# Side-chain swaps in a nanobody against a DUF5339 protein

The target is a DUF5339 domain-containing protein from Morganellaceae, possibly just one domain of it. The modeled binding site is mostly helical, with hydrophobic side chains bordered by polar ones.

Target sequence: MKRLLLAFCLTPVLAMAENAPLNISELANDYCEITGQTLSEAYSTNKTNSELTQATIAKLKSENVDLKQLETLESDLRQNLATAIDAIRSNKSNFANEADFQKSLNDSISACKLQTELLLNKS

Starting nanobody: QVQLAESGGGLVQPGGSLRLSCSASGGEFNFPLMGWYRQAPGKQRELVASIPSGFMQRTNYADSVKGRFTISRDNVEKRVYLEMNNLKPEDTAVYYCNAYKDGTHYWGQGTQVTVSS

Predicted structure:
């Protein structure tokens, strides 16, 4: 499937919490920074997709980033990371240098945070 | 500075289809996130769908439109599209194109979609 099937993974949870989601910004930051670091390593290292993906899942767990709160299936995340890693490696020539890549990655991380907050902040 | 313009709105019967288009001009087309929002009379503007660029490729949809709407993006033509199928009266709203970069949102003027029998 070339189209992102992620749309179905992003269905919101009718949270039992009646308070404002105090950790939405922190959750979005942690998720997007951790997955973003994976993509940075895809560019700068020779680690395999499996190594990078497994380390990312382990890091998310160790930092208490709950994928259920992000309405993200672990299987979908693994697939999306693998696809993104392959895209970075296949398209290295699209970047003049590592600084150029990092600027694009930072833009993507910023968008990840906004998108994640928008999905979780359904008002 | 970039300018966004929506087109493709109109009147359609329930169950019908429309395709919205958003064109970008007057600047670089390097937005990491673009999307469609809508606002019905007396309601707050709400996200309908968003589409990132680059290698973090995830499209997102409001629950009320999943399975019926499809967002897509053409970076060569500098356009974003919203394919709307199986339209319902509750989809009636002004639809806005949005682009996001560096904490700034850029908005179009909006296009009216009316679903009525």
């Amino acid at each position: 499937m070339k189209r992102l099937l992620l749309a179905f993974c992003l269905t919101p949870v009718l949270a039992m919490a009646e308070n404002a989601p105090l950790n939405i910004s922190e959750l979005a930051n942690d998720y997007c920074e951790i997955t973003g670091q994976t993509l940075s390593e895809a560019y700068s290292t020779n680690k395999t997709n499996s190594e990078l993906t497994q380390a990312t899942i382990a890091k998310l767990k160790s930092e208490n980033v709950d994928l259920k709160q992000l309405e993200t299936l672990e299987s979908d995340l693994r697939q999306n990371l693998a696809t993104a890693i392959d895209a970075i490696r296949s398209n290295k020539s699209n970047f003049a240098n590592e600084a150029d890549f990092q600027k694009s990655l930072n833009d993507s991380i910023s968008a990840c945070k906004l998108q994640t907050e928008l999905l979780l902040n359904k008002s | 500075q970039v300018q966004l313009a929506e087109s493709g709105g109109g009147l359609v019967q329930p169950g019908g289809s429309l395709r919205l288009s958003c064109s970008a001009s007057g600047g670089e087309f390097n937005f990491p996130l673009m999307g469609w929002y809508r606002q019905a009379p007396g309601k707050q503007r709400e996200l309908v769908a968003s589409i990132p660029s680059g290698f973090m490729q995830r499209t997102n949809y409001a629950d009320s439109v999943k399975g019926r709407f499809t967002i897509s993006r053409d970076n060569v033509e500098k356009r974003v599209y919203l394919e709307m199928n199986n339209l319902k009266p509750e989809d009636t709203a002004v639809y806005y194109c949005n682009a996001y970069k560096d904490g700034t949102h850029y908005w179009g003027q909006g296009t009216q979609v009316t679903v009525s029998s």

Numbering runs sequentially along each chain, without an antibody numbering scheme. All structures and binding effects here are computed, and none has been tested by experiment. Each candidate carries swaps in the nanobody and is compared with the reference, the best design so far.

## p.Ser50Asp + p.Tyr100Ala

Q: Ser50 in CDR2 hydrogen-bonds to target Gln115, and Tyr100 in CDR3 rests on target Leu114. What do aspartate and alanine do there?

A: The candidate ranks far worse, with no reliable docking. The added charge, the missing ring or both could be responsible.

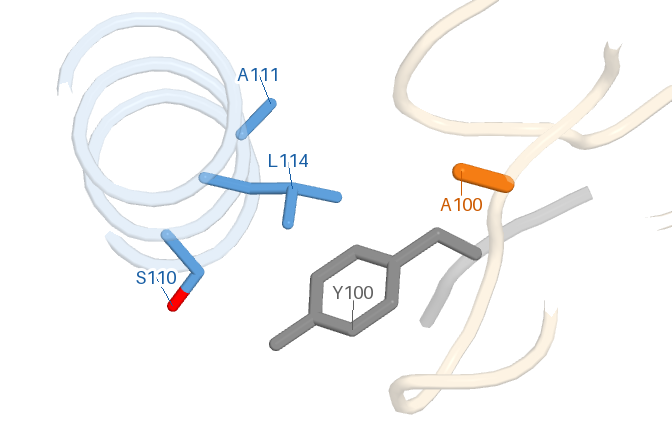
p.Tyr100Ala near target Ser110, Ala111 and Leu114, with the old side chain gray, the new one orange and target residues blue. The close-ups each come from a single predicted structure, whose polar contacts are dashed; the text goes by what most predictions agree on, which may be fewer bonds.

## p.Arg58Met

Q: Arg58 in CDR2 hydrogen-bonds through its backbone to target Gln115. How does methionine fare?

A: Predicted affinity is lower, and the binding pose is uncertain. Methionine has the same backbone, so the loss of side-chain polarity may matter.

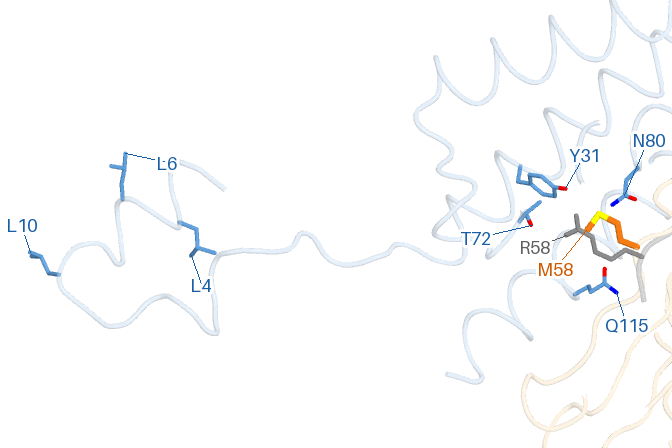
p.Arg58Met with target residues including Tyr31, Thr72, Asn80 and Gln115.

## p.Arg58Asn

Q: What if Arg58, with that backbone bond to target Gln115, becomes asparagine?

A: The ranking hardly moves, so Arg58 stays. The bond survives, and a shorter, neutral polar side chain seems sufficient.

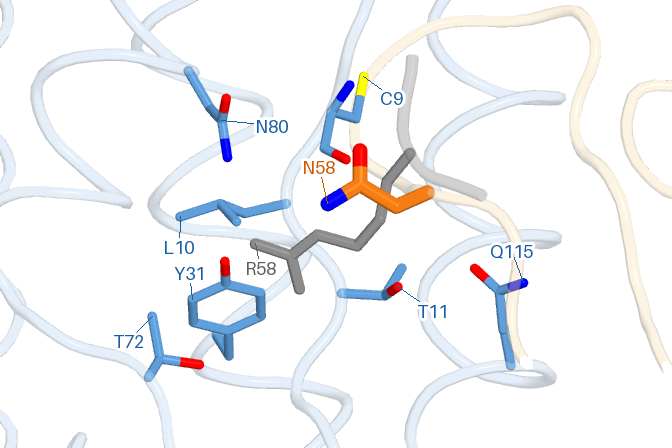
p.Arg58Asn with target residues including Tyr31, Thr72, Asn80 and Gln115.

## p.Lys101Arg + p.Asp102Ser

Q: In CDR3, Lys101 forms a salt bridge with target Asp107, while Asp102 puts a like charge beside it. How do arginine and serine compare?

A: The pair is a predicted gain and becomes the reference. Arg101 only grazes Asp107, while Ser102 hydrogen-bonds to it. Relief of charge repulsion is plausible, though neither swap is tested alone.

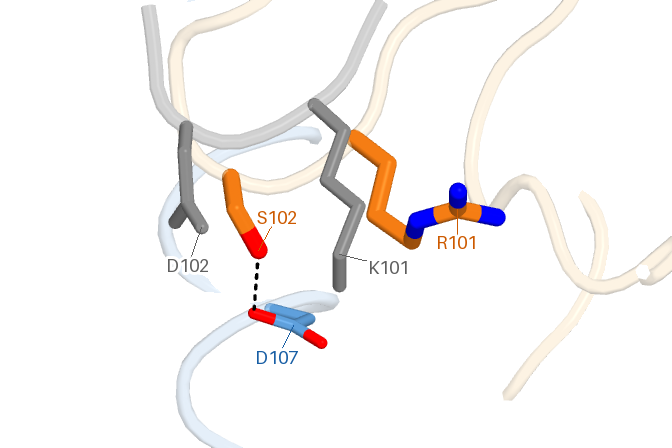
p.Lys101Arg + p.Asp102Ser beside target Asp107.

## p.Pro32Lys

Q: Pro32 in CDR1 lies against target Asp107 and Ala111. What happens with lysine?

A: The swap is computed to be strongly unfavorable, and no convincing complex emerges. Although lysine could pair with Asp107, proline's compact ring probably fits better and steadies the loop.

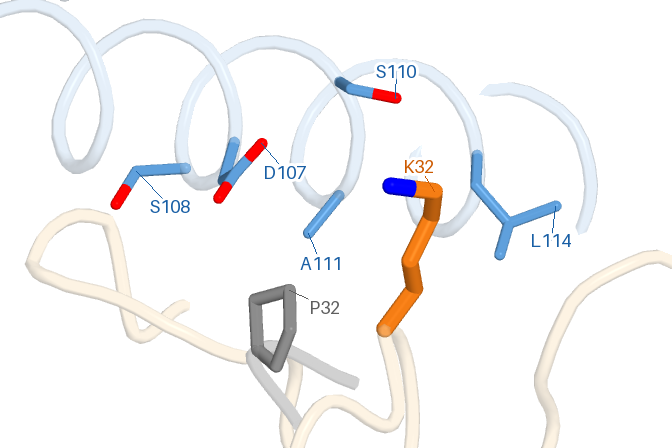
p.Pro32Lys near target Asp107, Ser110 and Ala111.

## p.Arg58Thr

Q: Arg58 still bonds through its backbone to target Gln115. What does threonine change?

A: Predicted affinity is about the same, and the reference stands. The bond persists, again suggesting tolerance for small polar residues.

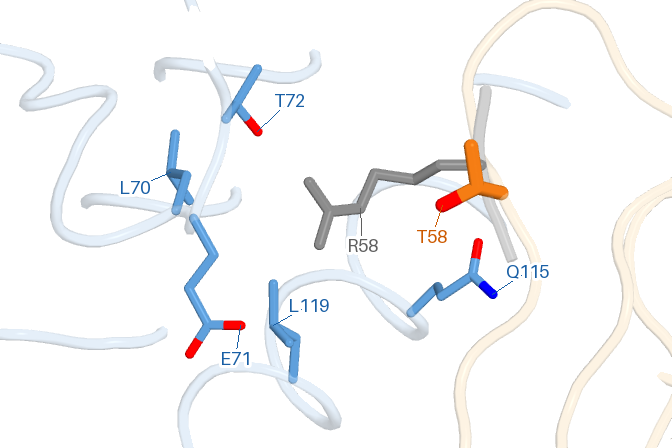
p.Arg58Thr near target Glu71, Gln115 and Leu119.

## p.Ser102Arg

Q: Ser102 hydrogen-bonds to target Asp107. How does arginine perform here?

A: It ranks worse, despite lying against Asp107 and forming a salt bridge. The contacts do not explain this, though a second arginine next to Arg101 may bring crowding or repulsion.

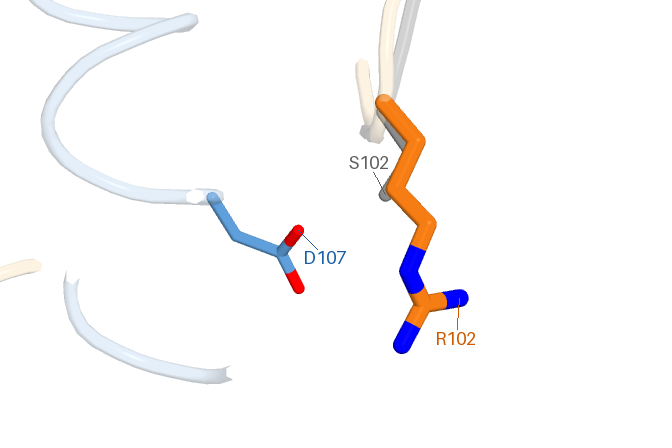
p.Ser102Arg beside target Asp107.

## p.Leu33Ile

Q: Leu33 in CDR1 nestles against target Leu114 and Gln115. What follows from using its isomer, isoleucine?

A: A large predicted loss follows, with no dependable pose. Hydrophobicity is similar, so branching nearer the backbone probably spoils the fit.

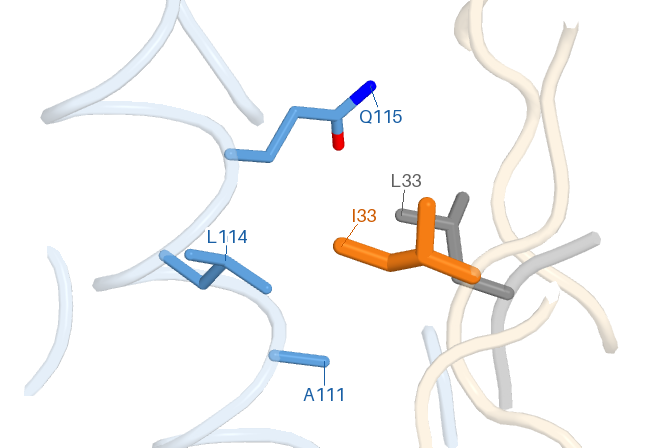
p.Leu33Ile near target Ala111, Leu114 and Gln115.

## p.Phe29Ser

Q: Phe29 in CDR1 has no lasting contact with the target. What does serine do?

A: The candidate ranks far better and becomes the reference. Ser29 also lacks steady contact, but Ser50 gains a backbone hydrogen bond to target Gln115, and Arg101 a salt bridge to target Asp107. The effect seems indirect, perhaps through loop shape.

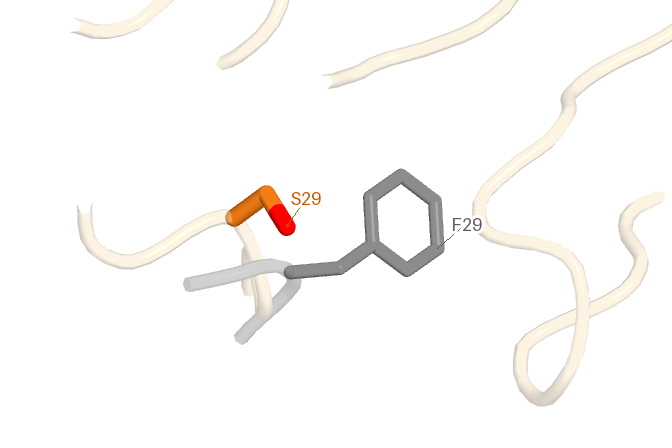
p.Phe29Ser, with the old binder overlaid on the new pose and no target residue close enough to draw.

## p.Met56Gly + p.Ser102Glu

Q: Met56 in CDR2 now touches target Leu81, and Ser102 bonds to target Asp107. How do glycine and glutamate fare?

A: Predicted affinity is much lower. Gly56 makes a backbone hydrogen bond to target Asn80. Glu102 pairs with target Lys103 but presses its negative charge against Asp107, and Arg101 loses its salt bridge. Lost hydrophobic packing and renewed repulsion could both contribute.

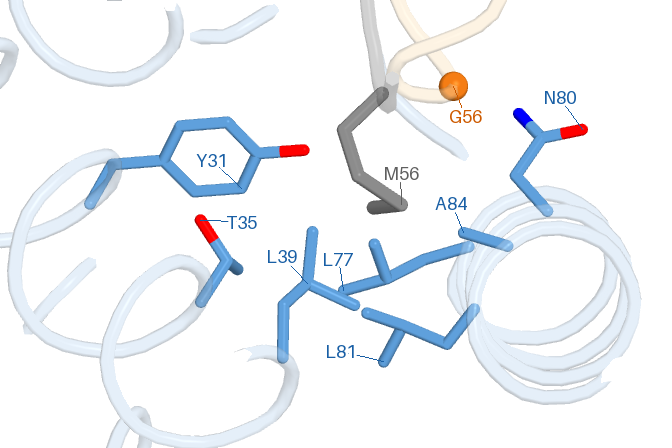
p.Met56Gly near target Leu39, Asn80 and Leu81.

## p.Arg58Met in the Ser29 background

Q: Arg58 now hydrogen-bonds to the backbone of target Leu70 and Glu71, besides its own backbone bond to Gln115. What does methionine do in this setting?

A: This is computed to be unfavorable. Only the Gln115 bond remains, since methionine cannot replace arginine's hydrogen-bond donors. With asparagine and threonine tolerated earlier, polarity seems more important than charge.

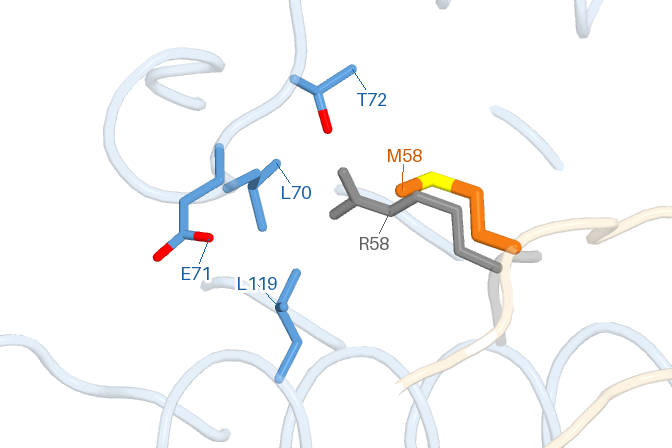
p.Arg58Met near target Leu70, Glu71, Thr72 and Leu119.

## p.His105Asp

Q: His105 in CDR3 just brushes target Leu114. What is the effect of aspartate?

A: It ranks far worse, and the docking is doubtful. So light a contact explains little, but a charge near leucine or an altered loop may be costly.

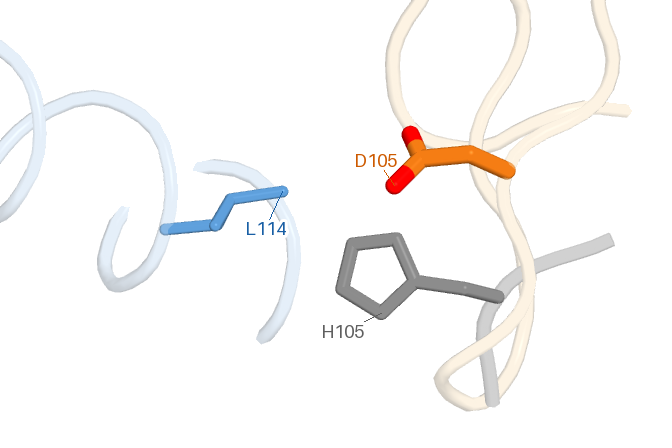
p.His105Asp near target Leu114.

## p.Leu33Phe + p.Thr59Arg

Q: Leu33 contacts target Leu114 and Gln115, while Thr59 in CDR2 skims Gln115. How do phenylalanine and arginine compare?

A: The predicted loss is large, with no trustworthy pose. Either bulkier residue might crowd the target helix.

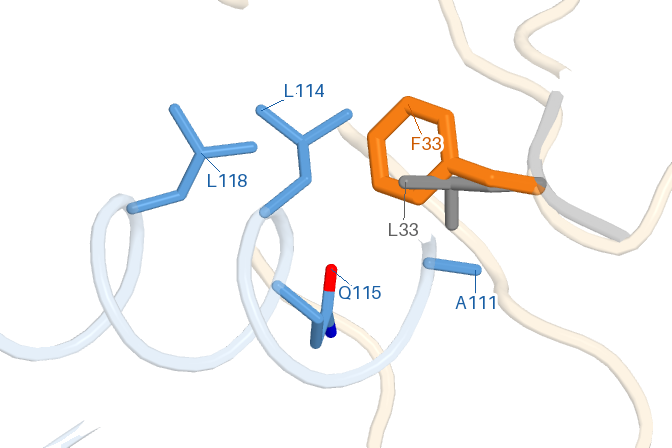
p.Leu33Phe near target Leu114, Gln115 and Leu118.

## p.Tyr100Arg

Q: Tyr100 hydrogen-bonds to target Ser110 and covers Ala111 and Leu114. What happens with arginine?

A: Predicted affinity is far lower, and the nanobody finds no credible placement. Tyrosine's ring and hydroxyl likely suit this mostly nonpolar patch better than a flexible, charged chain.

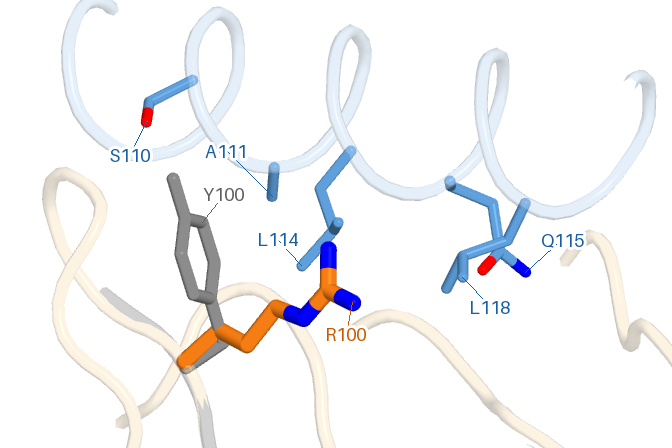
p.Tyr100Arg overlaid on the earlier design's pose, near target Ser110, Ala111 and Leu114.

## p.Gln57Thr

Q: Gln57 in CDR2 leans on target Cys112. How does threonine fare?

A: It ranks better and is carried forward. Thr57 touches both Cys112 and Gln115. Phe55 gains contact with target Thr83, while Met56 reaches target Ser108 and makes a backbone hydrogen bond to Tyr31. The shorter side chain may let the loop settle more closely.

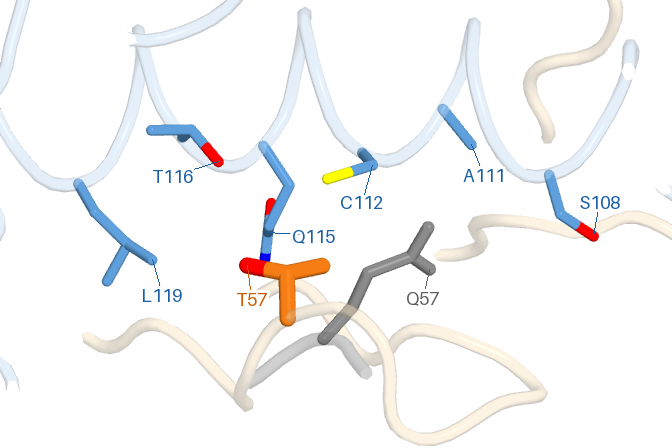
p.Gln57Thr near target Cys112, Gln115 and Thr116.

## p.Leu33Phe + p.Phe55Leu

Q: Leu33 sits on target Leu114 and Gln115, and Phe55 in CDR2 on target Thr83 and Ala84. What if they trade side chains?

A: The exchange is computed to be highly unfavorable. Phe33 additionally reaches target Leu118, and Leu55 moves onto target Gly36, Leu39, Ser108, Ile109 and Cys112. Pro52 and Met56 gain contact with Gln115, but Met56 loses target Tyr31, Thr35 and Leu39. Leu55 appears to displace Met56, although Phe33 may share the blame.

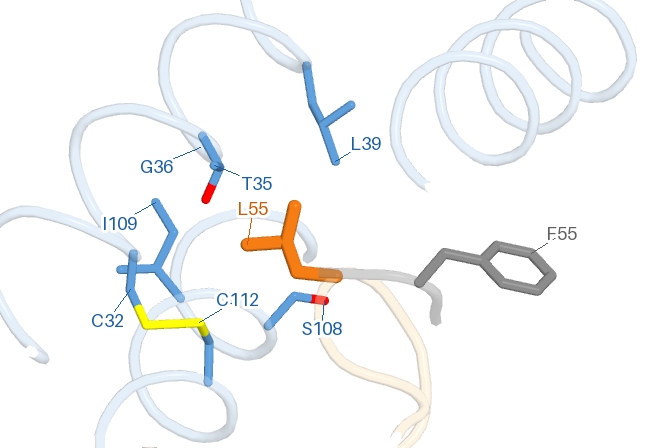
p.Phe55Leu near target Gly36, Leu39, Ile109 and Cys112.

## p.Pro52Leu

Q: Pro52 in CDR2 makes only glancing contact with target Gln115. What does leucine do?

A: Predicted affinity is higher, making this the new reference. Leu52 rests on target Ala111 and Cys112. Phe55 shifts from target Thr83 and Ala84 to Ile88, Phe95 and Phe101, while Met56 loses its bond to target Tyr31. Better hydrophobic packing probably outweighs that loss.

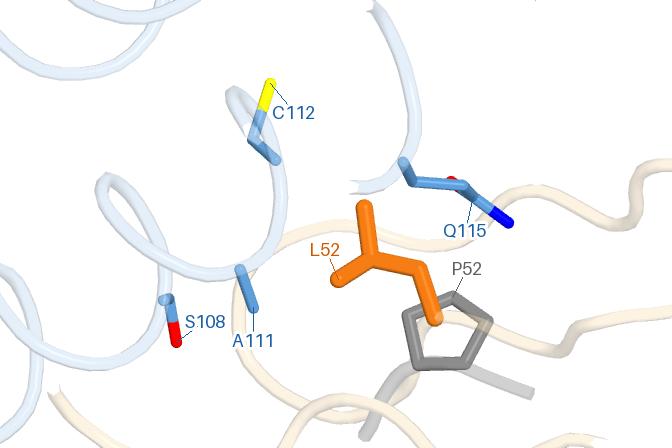
p.Pro52Leu near target Ser108, Ala111, Cys112 and Gln115.

## p.Met56Phe

Q: Met56 lies against target Leu39, Ile109 and Cys112. How does phenylalanine compare?

A: The ranking is essentially unchanged, so Met56 stays. Phe56 adds target Thr35 and Ser108, Leu52 reaches target Gln115, and Phe55 reaches Leu39, while Pro32 loses target Asp107. The pocket seems to accept either large hydrophobic residue.

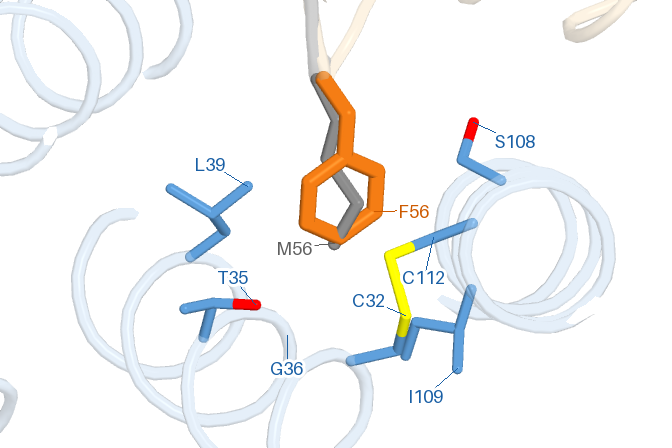
p.Met56Phe near target Thr35, Leu39, Ile109 and Cys112.

## The resulting design

The best design carries p.Phe29Ser + p.Pro52Leu + p.Gln57Thr + p.Lys101Arg + p.Asp102Ser. It ranks far better than the start, with a confidently modeled interface.

Final nanobody: QVQLAESGGGLVQPGGSLRLSCSASGGESNFPLMGWYRQAPGKQRELVASILSGFMTRTNYADSVKGRFTISRDNVEKRVYLEMNNLKPEDTAVYYCNAYRSGTHYWGQGTQVTVSS

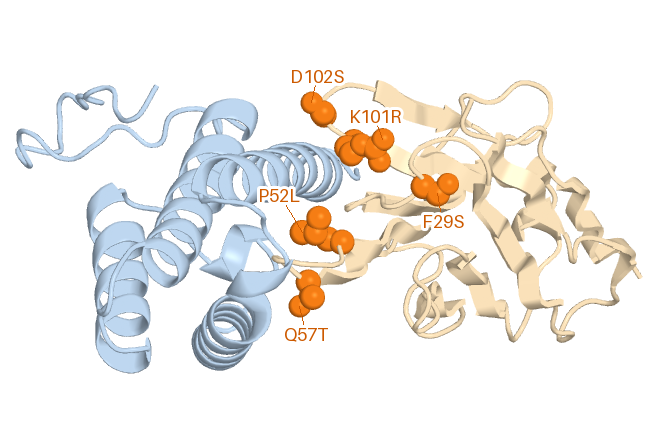
The final complex, with the target pale blue, the binder pale orange and the changed side chains as orange spheres.

## What this target wants

The predictions favor a hydrophobic CDR2, with Leu52 on target Ala111 and Cys112, Phe55 among target Ile88, Phe95, Phe101 and Leu105, and methionine or phenylalanine at 56 against target Leu39 and Ile109. Pro32, Leu33 and Tyr100 cover the target helix from Asp107 to Gln115, and every candidate replacing one of them ranks far worse.

Polar residues complete the modeled interface. Ser50 and Arg58 hydrogen-bond to target Gln115, and position 58 also tolerates asparagine or threonine in earlier backgrounds. Thr57 is favored, as are Arg101 with Ser102 near target Asp107, and Ser29 outside the contact surface. Framework Asp63 and Lys66 pair with target Lys122 and Glu71, respectively, though neither is varied.

The predictions argue against methionine at 58, aspartate at 105, arginine at 102 and, less certainly, an acidic residue at 102. Extra contacts or a new salt bridge do not by themselves ensure a predicted gain.